# A nanobody against the HigA antidote protein of Nostoc

A tryptophan at the end of a helix was the most distinctive residue of this site, lying among leucines and isoleucines with glutamates nearby. It belonged to a HigA-family addiction module antidote protein from Nostoc, possibly a single domain of it, and the binder was a 113-residue nanobody. The structures were models, and computation, not experiment, decided whether each mutation strengthened binding, weakened it or left it alone.

Target sequence: MRLPKYRPPTHPGEILVKDFLEPLGILPDELAQIIDIPNEQINKQHRITPSTALKLAELWGNSVDFWIKLQANWELYHTSQYQSI

Starting nanobody: DVQLQASGGGSVQAGGSLRLSCVASQNVEKFNIAGWYRQVPGSQRERVALIIRGNFLYAGSVEGRFTISRDNAKNSIYLQMNNLKPEDSAVYYCRADRHGPYWGQGTQVTVSS

Predicted starting complex, target first:
């Protein structure tokens, strides 16, 4: 059986910046100030913590699970890459 | 599921004023994010004014001249545009976010010298 090739999941920080912030015209530093978190926690490479996920979900009115699952899927993919060797 | 209806565009001479209105089909106080954007042909859409979690953000080119506001009783978001300049000519779009983005149709603003 030939398994299909999969692309790695997009980093959840990249999803936040590209799919949420850029269409709004908001800089990462502006979002960080608005939701009262350190500026470095809003970028394409930074892990979305559960506390940040709560604040993002309140802001956009989506579920916290959306953000939590994005982060978990990224981490699961990269954990499985270590085990494949 | 949110319907947004924008109006108030038109033609004015430089120095004039217009007020854009955007009526929402749902209670506007439940949106943490609402605002106005504009686009001229050949350019990307730009943020003009935004209300986000009690904060007001304005493009630098309109600060002091434009005021965004919200009227919860009328389910409306407004853009008061004063001292209009030819550079303000664009199609203006309202936006609100709740479980995803919603856009109104564009309303043309034309400012002549």

Numbering ran sequentially along each chain, without an antibody scheme. The tryptophan was target W60, and target L24, I26, I34 and L59 made up most of the remaining nonpolar surface. In the starting model, binder I33 in CDR1 touched L24, L59 and W60, CDR2 covered I26, I34 and L59, and CDR3 reached P23, L24, W60 and G61. From the framework, Y37 hydrogen-bonded to the backbone of target L24, while R47 bonded to that of G25 and formed a salt bridge with E30.

Each step was compared with the parent sequence, meaning the best design up to that point. All mutations were in the binder.

## The nonpolar surface from target L24 to W60

The first step, L57Y in CDR2, ranked worse and was discarded. The leucine had only grazed target I26, E30 and I34. Tyrosine rested against I34, and binder I52 picked up I26, but binder L50 lost I26 and N55 lost I34. The larger ring seemed to gain its contact at its neighbours' expense.

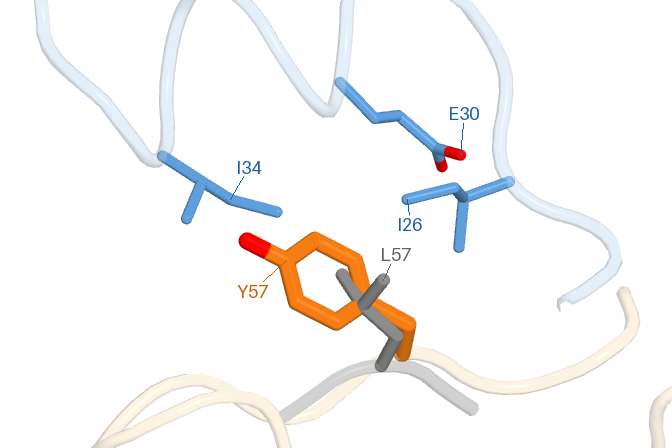
Binder L57Y beside target I26, E30 and I34, with the old side chain gray, the new one orange and target residues blue. Here and below, any dashes link polar atoms that lie close in one sampled model; the text follows the consensus of the predictions, so the two can differ.

I33M+L57V ranked about level with the parent sequence, which stayed in place. Methionine kept target L24 and W60 but gave up L59, while the compact valine settled against E30 and I34. Binder R53 gained W60 and G61, whereas N32 let go of L59 and I52 of I34. These hydrophobic swaps appeared to redistribute contacts with no net benefit.

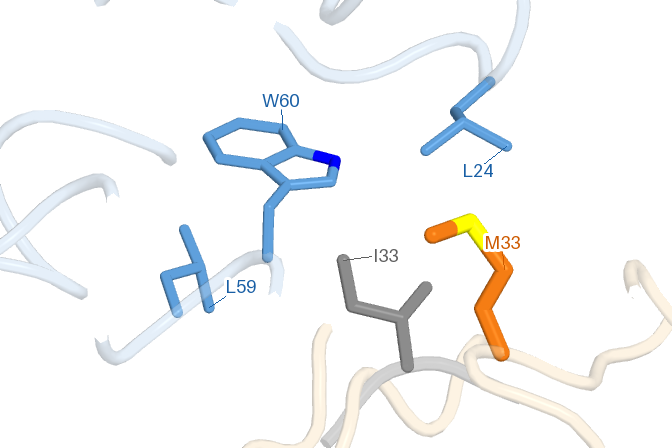
Binder I33M with target L24, L59 and W60.

With I33E+D97Y, the modelled interface deteriorated, and the pair was dropped. Binder I33 had lain against target L24, L59 and W60, and D97 against W60, but the variant could not be placed reliably. Burying a carboxylate among nonpolar side chains was a plausible cost, although the tyrosine could also have contributed.

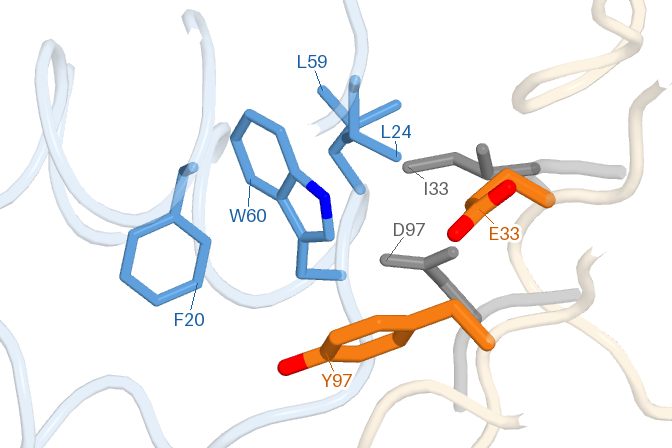
Binder I33E+D97Y with target F20, L24, L59 and W60.

R98G in CDR3 left the ranking essentially unchanged and was not kept. The arginine had merely brushed target W60, and glycine made no consistent contact. This long, charged side chain apparently contributed little.

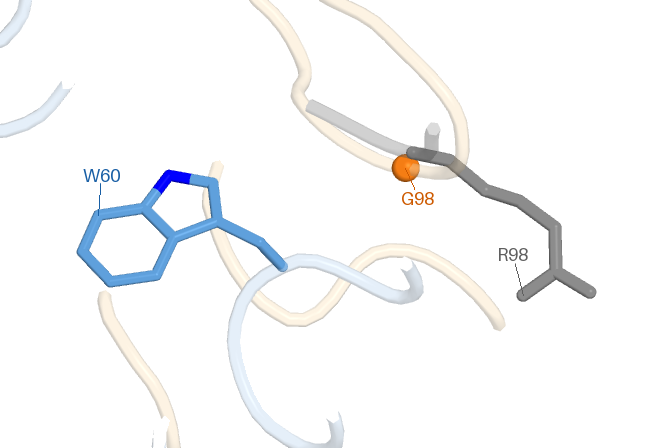
Binder R98G near target W60.

I52H+R95M also came out about even, so the parent sequence stood. Histidine retained the isoleucine's contacts with target I34 and L59 and added E58. Methionine stayed on L24 but could not replace the arginine's hydrogen bond to the P23 backbone. Elsewhere, binder N55 and F56 gained hydrogen bonds to target I34 and Q33, and binder N32 traded its bond to L59 for contact with W60. Binder I33 slipped off L24 and W60, so gains and losses may have cancelled.

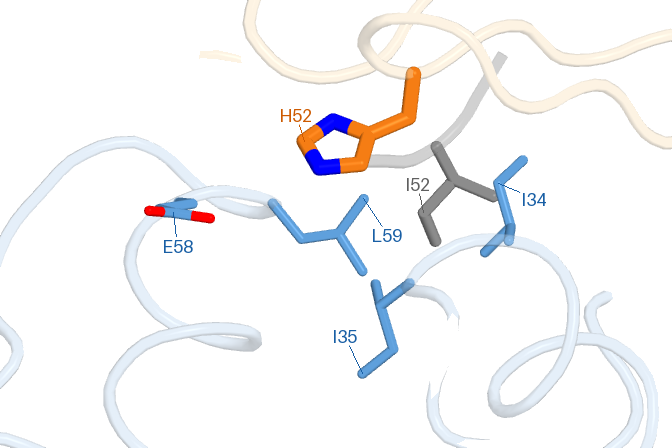
Binder I52H with target I34, I35, E58 and L59, the old binder laid onto the new pose.

## CDR1 and the helix end at target E58 to W60

N32F was superior by the score and became the parent sequence. The asparagine had hydrogen-bonded to the backbone of target E58 and L59 and touched L59. Phenylalanine gave that up and lay against W60. Binder I52 shifted from I34 to W60 and L57 gained I26, while I33 lost W60 and H99 lost a hydrogen bond to G61. An aromatic ring against the broad indole was probably worth more than polar bonds for which water could compete.

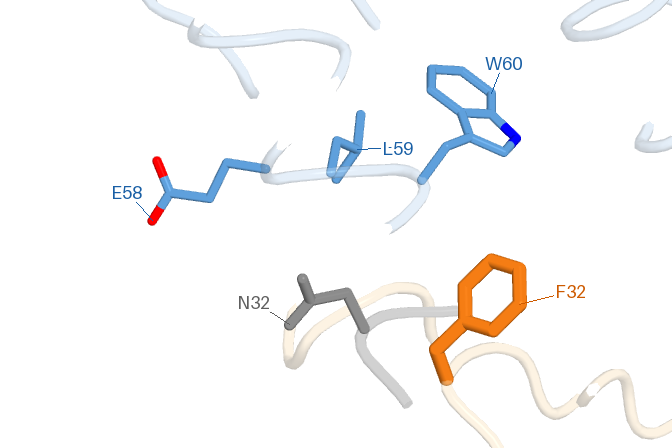
Binder N32F with target E58, L59 and W60.

The modelled interface improved again with K30D+G54E, and both mutations were carried forward. Neither position, in CDR1 and CDR2 respectively, touched the target consistently before or after. The pair made the binder more negative and might have altered loop preferences, but the contacts did not explain the gain, and neither mutation was tested alone.

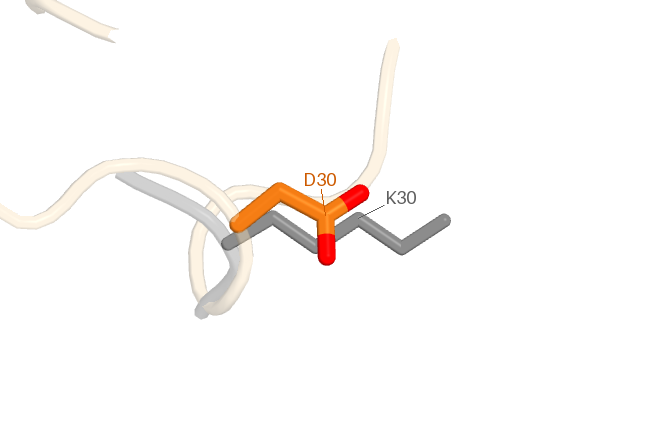
Binder K30D, with no target residue close enough to be drawn.

The reversion F32N ranked far worse and was rejected. Asparagine recovered its bonds to the backbone of target E58 and L59, but the ring contact with W60 disappeared. Binder I33 returned to W60, I52 moved back from W60 to I34, and R47 lost some contact with G25. Binder R53 exchanged its hydrogen bond to the E58 backbone for a salt bridge with that residue. The comparison supported the ring at 32 and suggested a second benefit: it left the helix-end backbone available to R53.

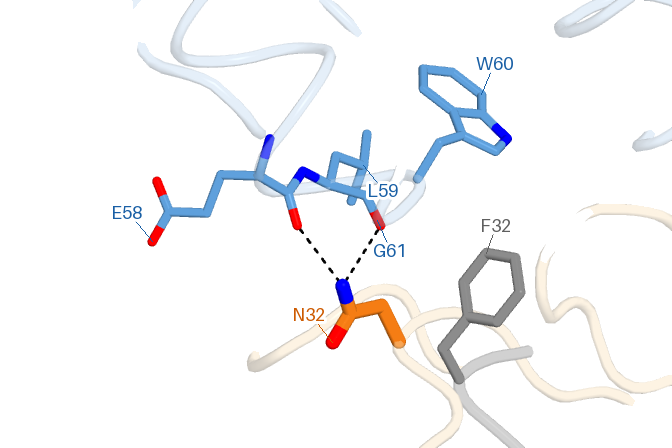
Binder F32N with target E58, L59, W60 and G61.

## CDR2 and its neighbours over target I26, I34 and L59

I33R+L50W+R53Y was far inferior by the score and went no further. In the parent sequence, binder I33 touched target L24, L50 touched I26, and R53 lay along L59 while bonding to the backbone of E58 and L59. The variant had no dependable binding arrangement. A charge on the nonpolar patch, crowding at I26 and loss of the arginine's bonds were all possible causes, which this step could not separate.

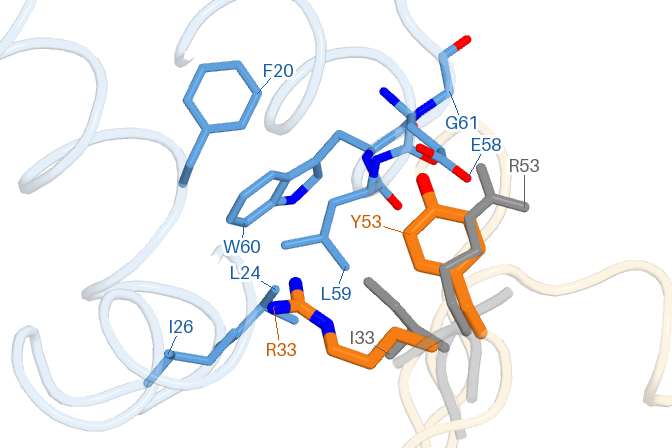
Binder R53Y and I33R, laid onto the earlier pose, with target F20, L24, I26, E58, L59, W60 and G61.

F32Y+I33G+I52D likewise ranked far worse and was set aside. The original residues had covered target W60, L24 and L59, and modelling found no convincing placement for the variant. Glycine removed a side chain and may have loosened CDR1, aspartate put a charge where isoleucine had met L59 and W60, and tyrosine added a hydroxyl. No single mutation could be blamed from this result.

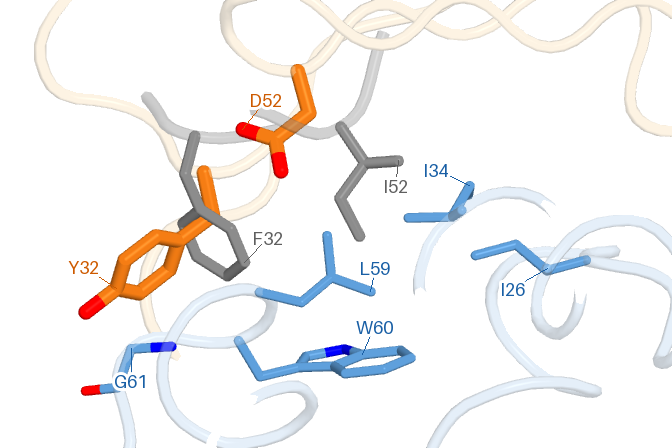
Binder I52D and F32Y, laid onto the earlier pose, with target I26, I34, L59, W60 and G61.

N55D+Y58L made the modelled interface deteriorate sharply, and the parent sequence was retained. Aspartate still touched target I34, as asparagine had, while leucine lost the tyrosine's faint contact with target E30. Binder F32 gained G61 and I33 gained W60, but I52 lost W60 and R47 lost some contact with G25. A charge against I34 could have been costly, as could removing the ring at binder 58.

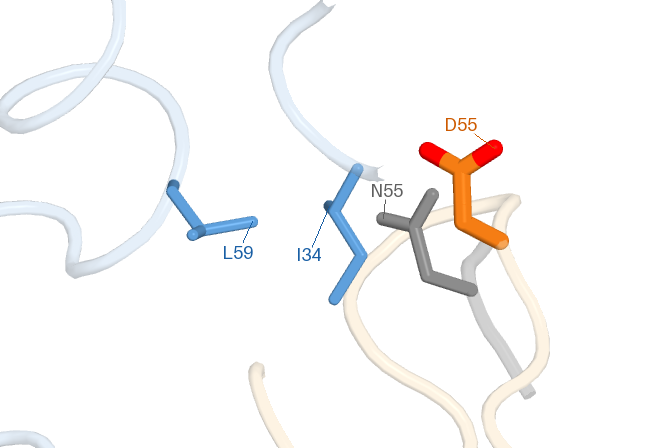
Binder N55D with target I34 and L59.

Y58K alone was also far inferior by the score and was not adopted. Lysine, like tyrosine, only skimmed target E30 and formed no salt bridge, so the contacts did not account for the drop. Since both variants lacking binder Y58 fared badly, the tyrosine may have supported the shape of CDR2.

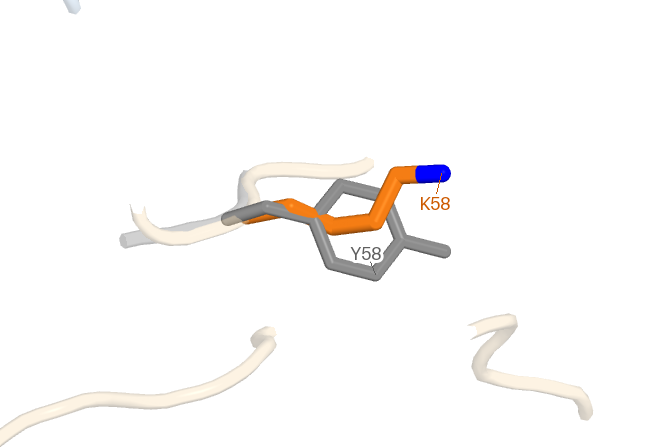
Binder Y58K, with no target residue near enough to be drawn.

I33A+I52L+N55Y ranked better, and all three mutations entered the parent sequence. Alanine kept only a light touch on target L24, and leucine held L59 while releasing W60. Tyrosine spanned I34 and L59, where asparagine had reached only I34. A ring bridging these aliphatic side chains was an attractive explanation, but the smaller residue at 33 and the different branching at 52 might have mattered too.

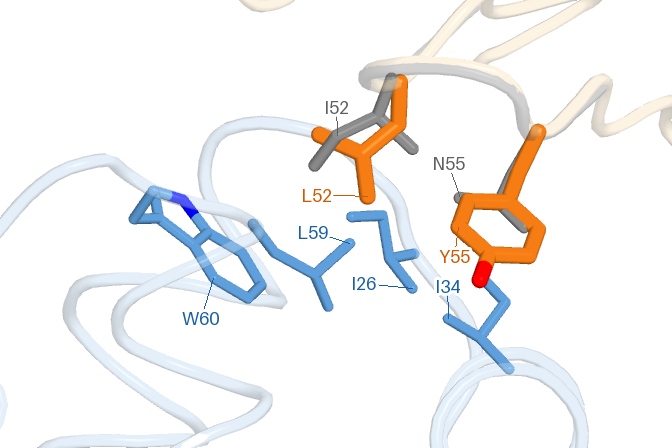
Binder I52L and N55Y with target I26, I34, L59 and W60.

## Binder positions facing target W60 and I34

F32I+Y55L ranked far below the new parent sequence and was discarded. Isoleucine scarcely reached target W60, which phenylalanine had covered, and leucine kept I34 but lost L59. Binder L57 also lost target E30. Both replacements were hydrophobic, which suggested that the reach and flat shape of a ring mattered at one or both positions.

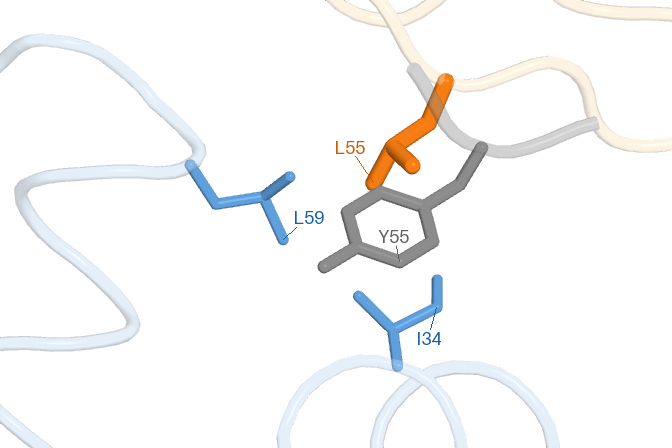
Binder Y55L with target I34 and L59.

With Y55S+L57W, the modelled interface deteriorated severely, so neither mutation was kept. Binder Y55 had covered target I34 and L59, and L57 had by then nestled against I26, E30 and I34. The variant's position on the target was uncertain. Serine was probably too short to bridge the patch, and tryptophan may have been too bulky, in line with the earlier tyrosine at 57.

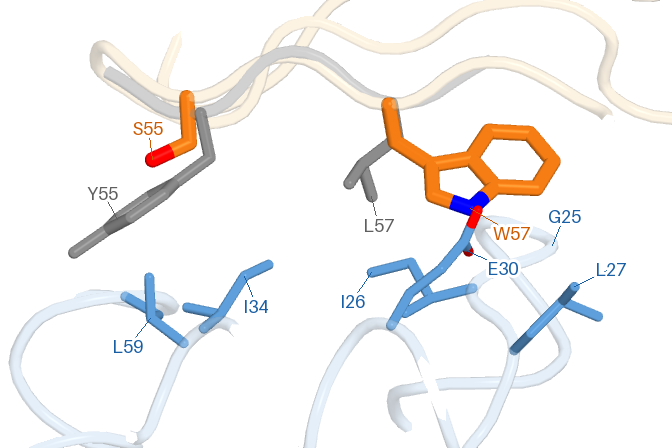
Binder L57W+Y55S, laid onto the earlier pose, with target G25, I26, L27, E30, I34 and L59.

F32Y on its own was indistinguishable in rank from the parent sequence, which kept its phenylalanine. Either ring lay against target W60, and the hydroxyl brought no evident gain or penalty. Although the background had changed, this pointed toward I33G, I52D or both as the trouble in the earlier triple mutant.

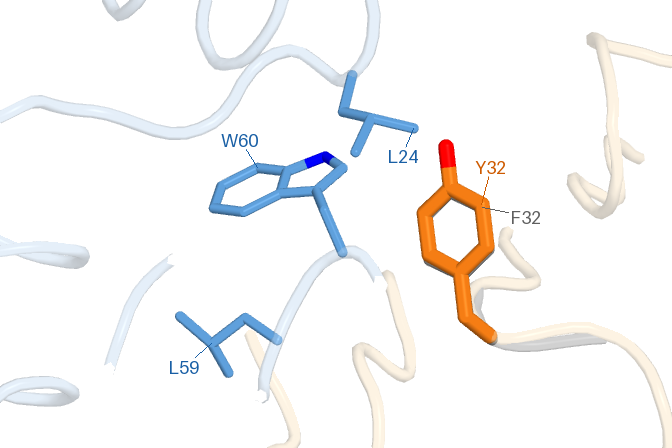
Binder F32Y with target L24, L59 and W60.

## What the site asked of a binder

The best design overall carried K30D+N32F+I33A+I52L+G54E+N55Y. It ranked far better than the start, and its interface was predicted with confidence.

Final nanobody: DVQLQASGGGSVQAGGSLRLSCVASQNVEDFFAAGWYRQVPGSQRERVALILREYFLYAGSVEGRFTISRDNAKNSIYLQMNNLKPEDSAVYYCRADRHGPYWGQGTQVTVSS

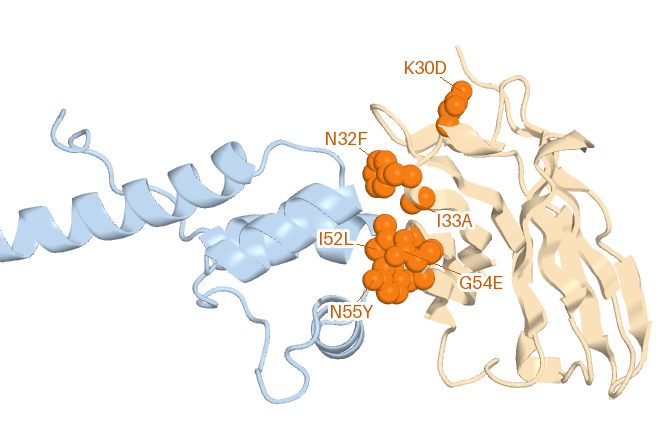
The whole final complex, with the target pale blue, the binder pale orange and the side chains that differ from the start as orange spheres.

The predictions most clearly favored an aromatic ring at binder 32 against target W60, with phenylalanine and tyrosine about equal. They also favored a combination of tyrosine at 55 across target I34 and L59, leucine at 52 on L59 and a small alanine at 33. Leucines at binder 50 and 57 covered target I26, with the latter also reaching E30 and I34.

Around that nonpolar centre, the best model kept hydrogen bonds from binder Y37, R47, R53 and R95 to the target backbone, plus the salt bridge from R47 to target E30, though none of these residues was mutated alone. Away from the main contacts, the predictions favored keeping binder Y58 and the acidic pair D30 and E54, for reasons that remained unclear.

They disfavored asparagine at 32, bulky rings at 57 and variants that shrank the ring at 55. Designs with a charge at 33, 52 or 55, facing the target's nonpolar side chains, also ranked worse, although those charges always arrived with other mutations.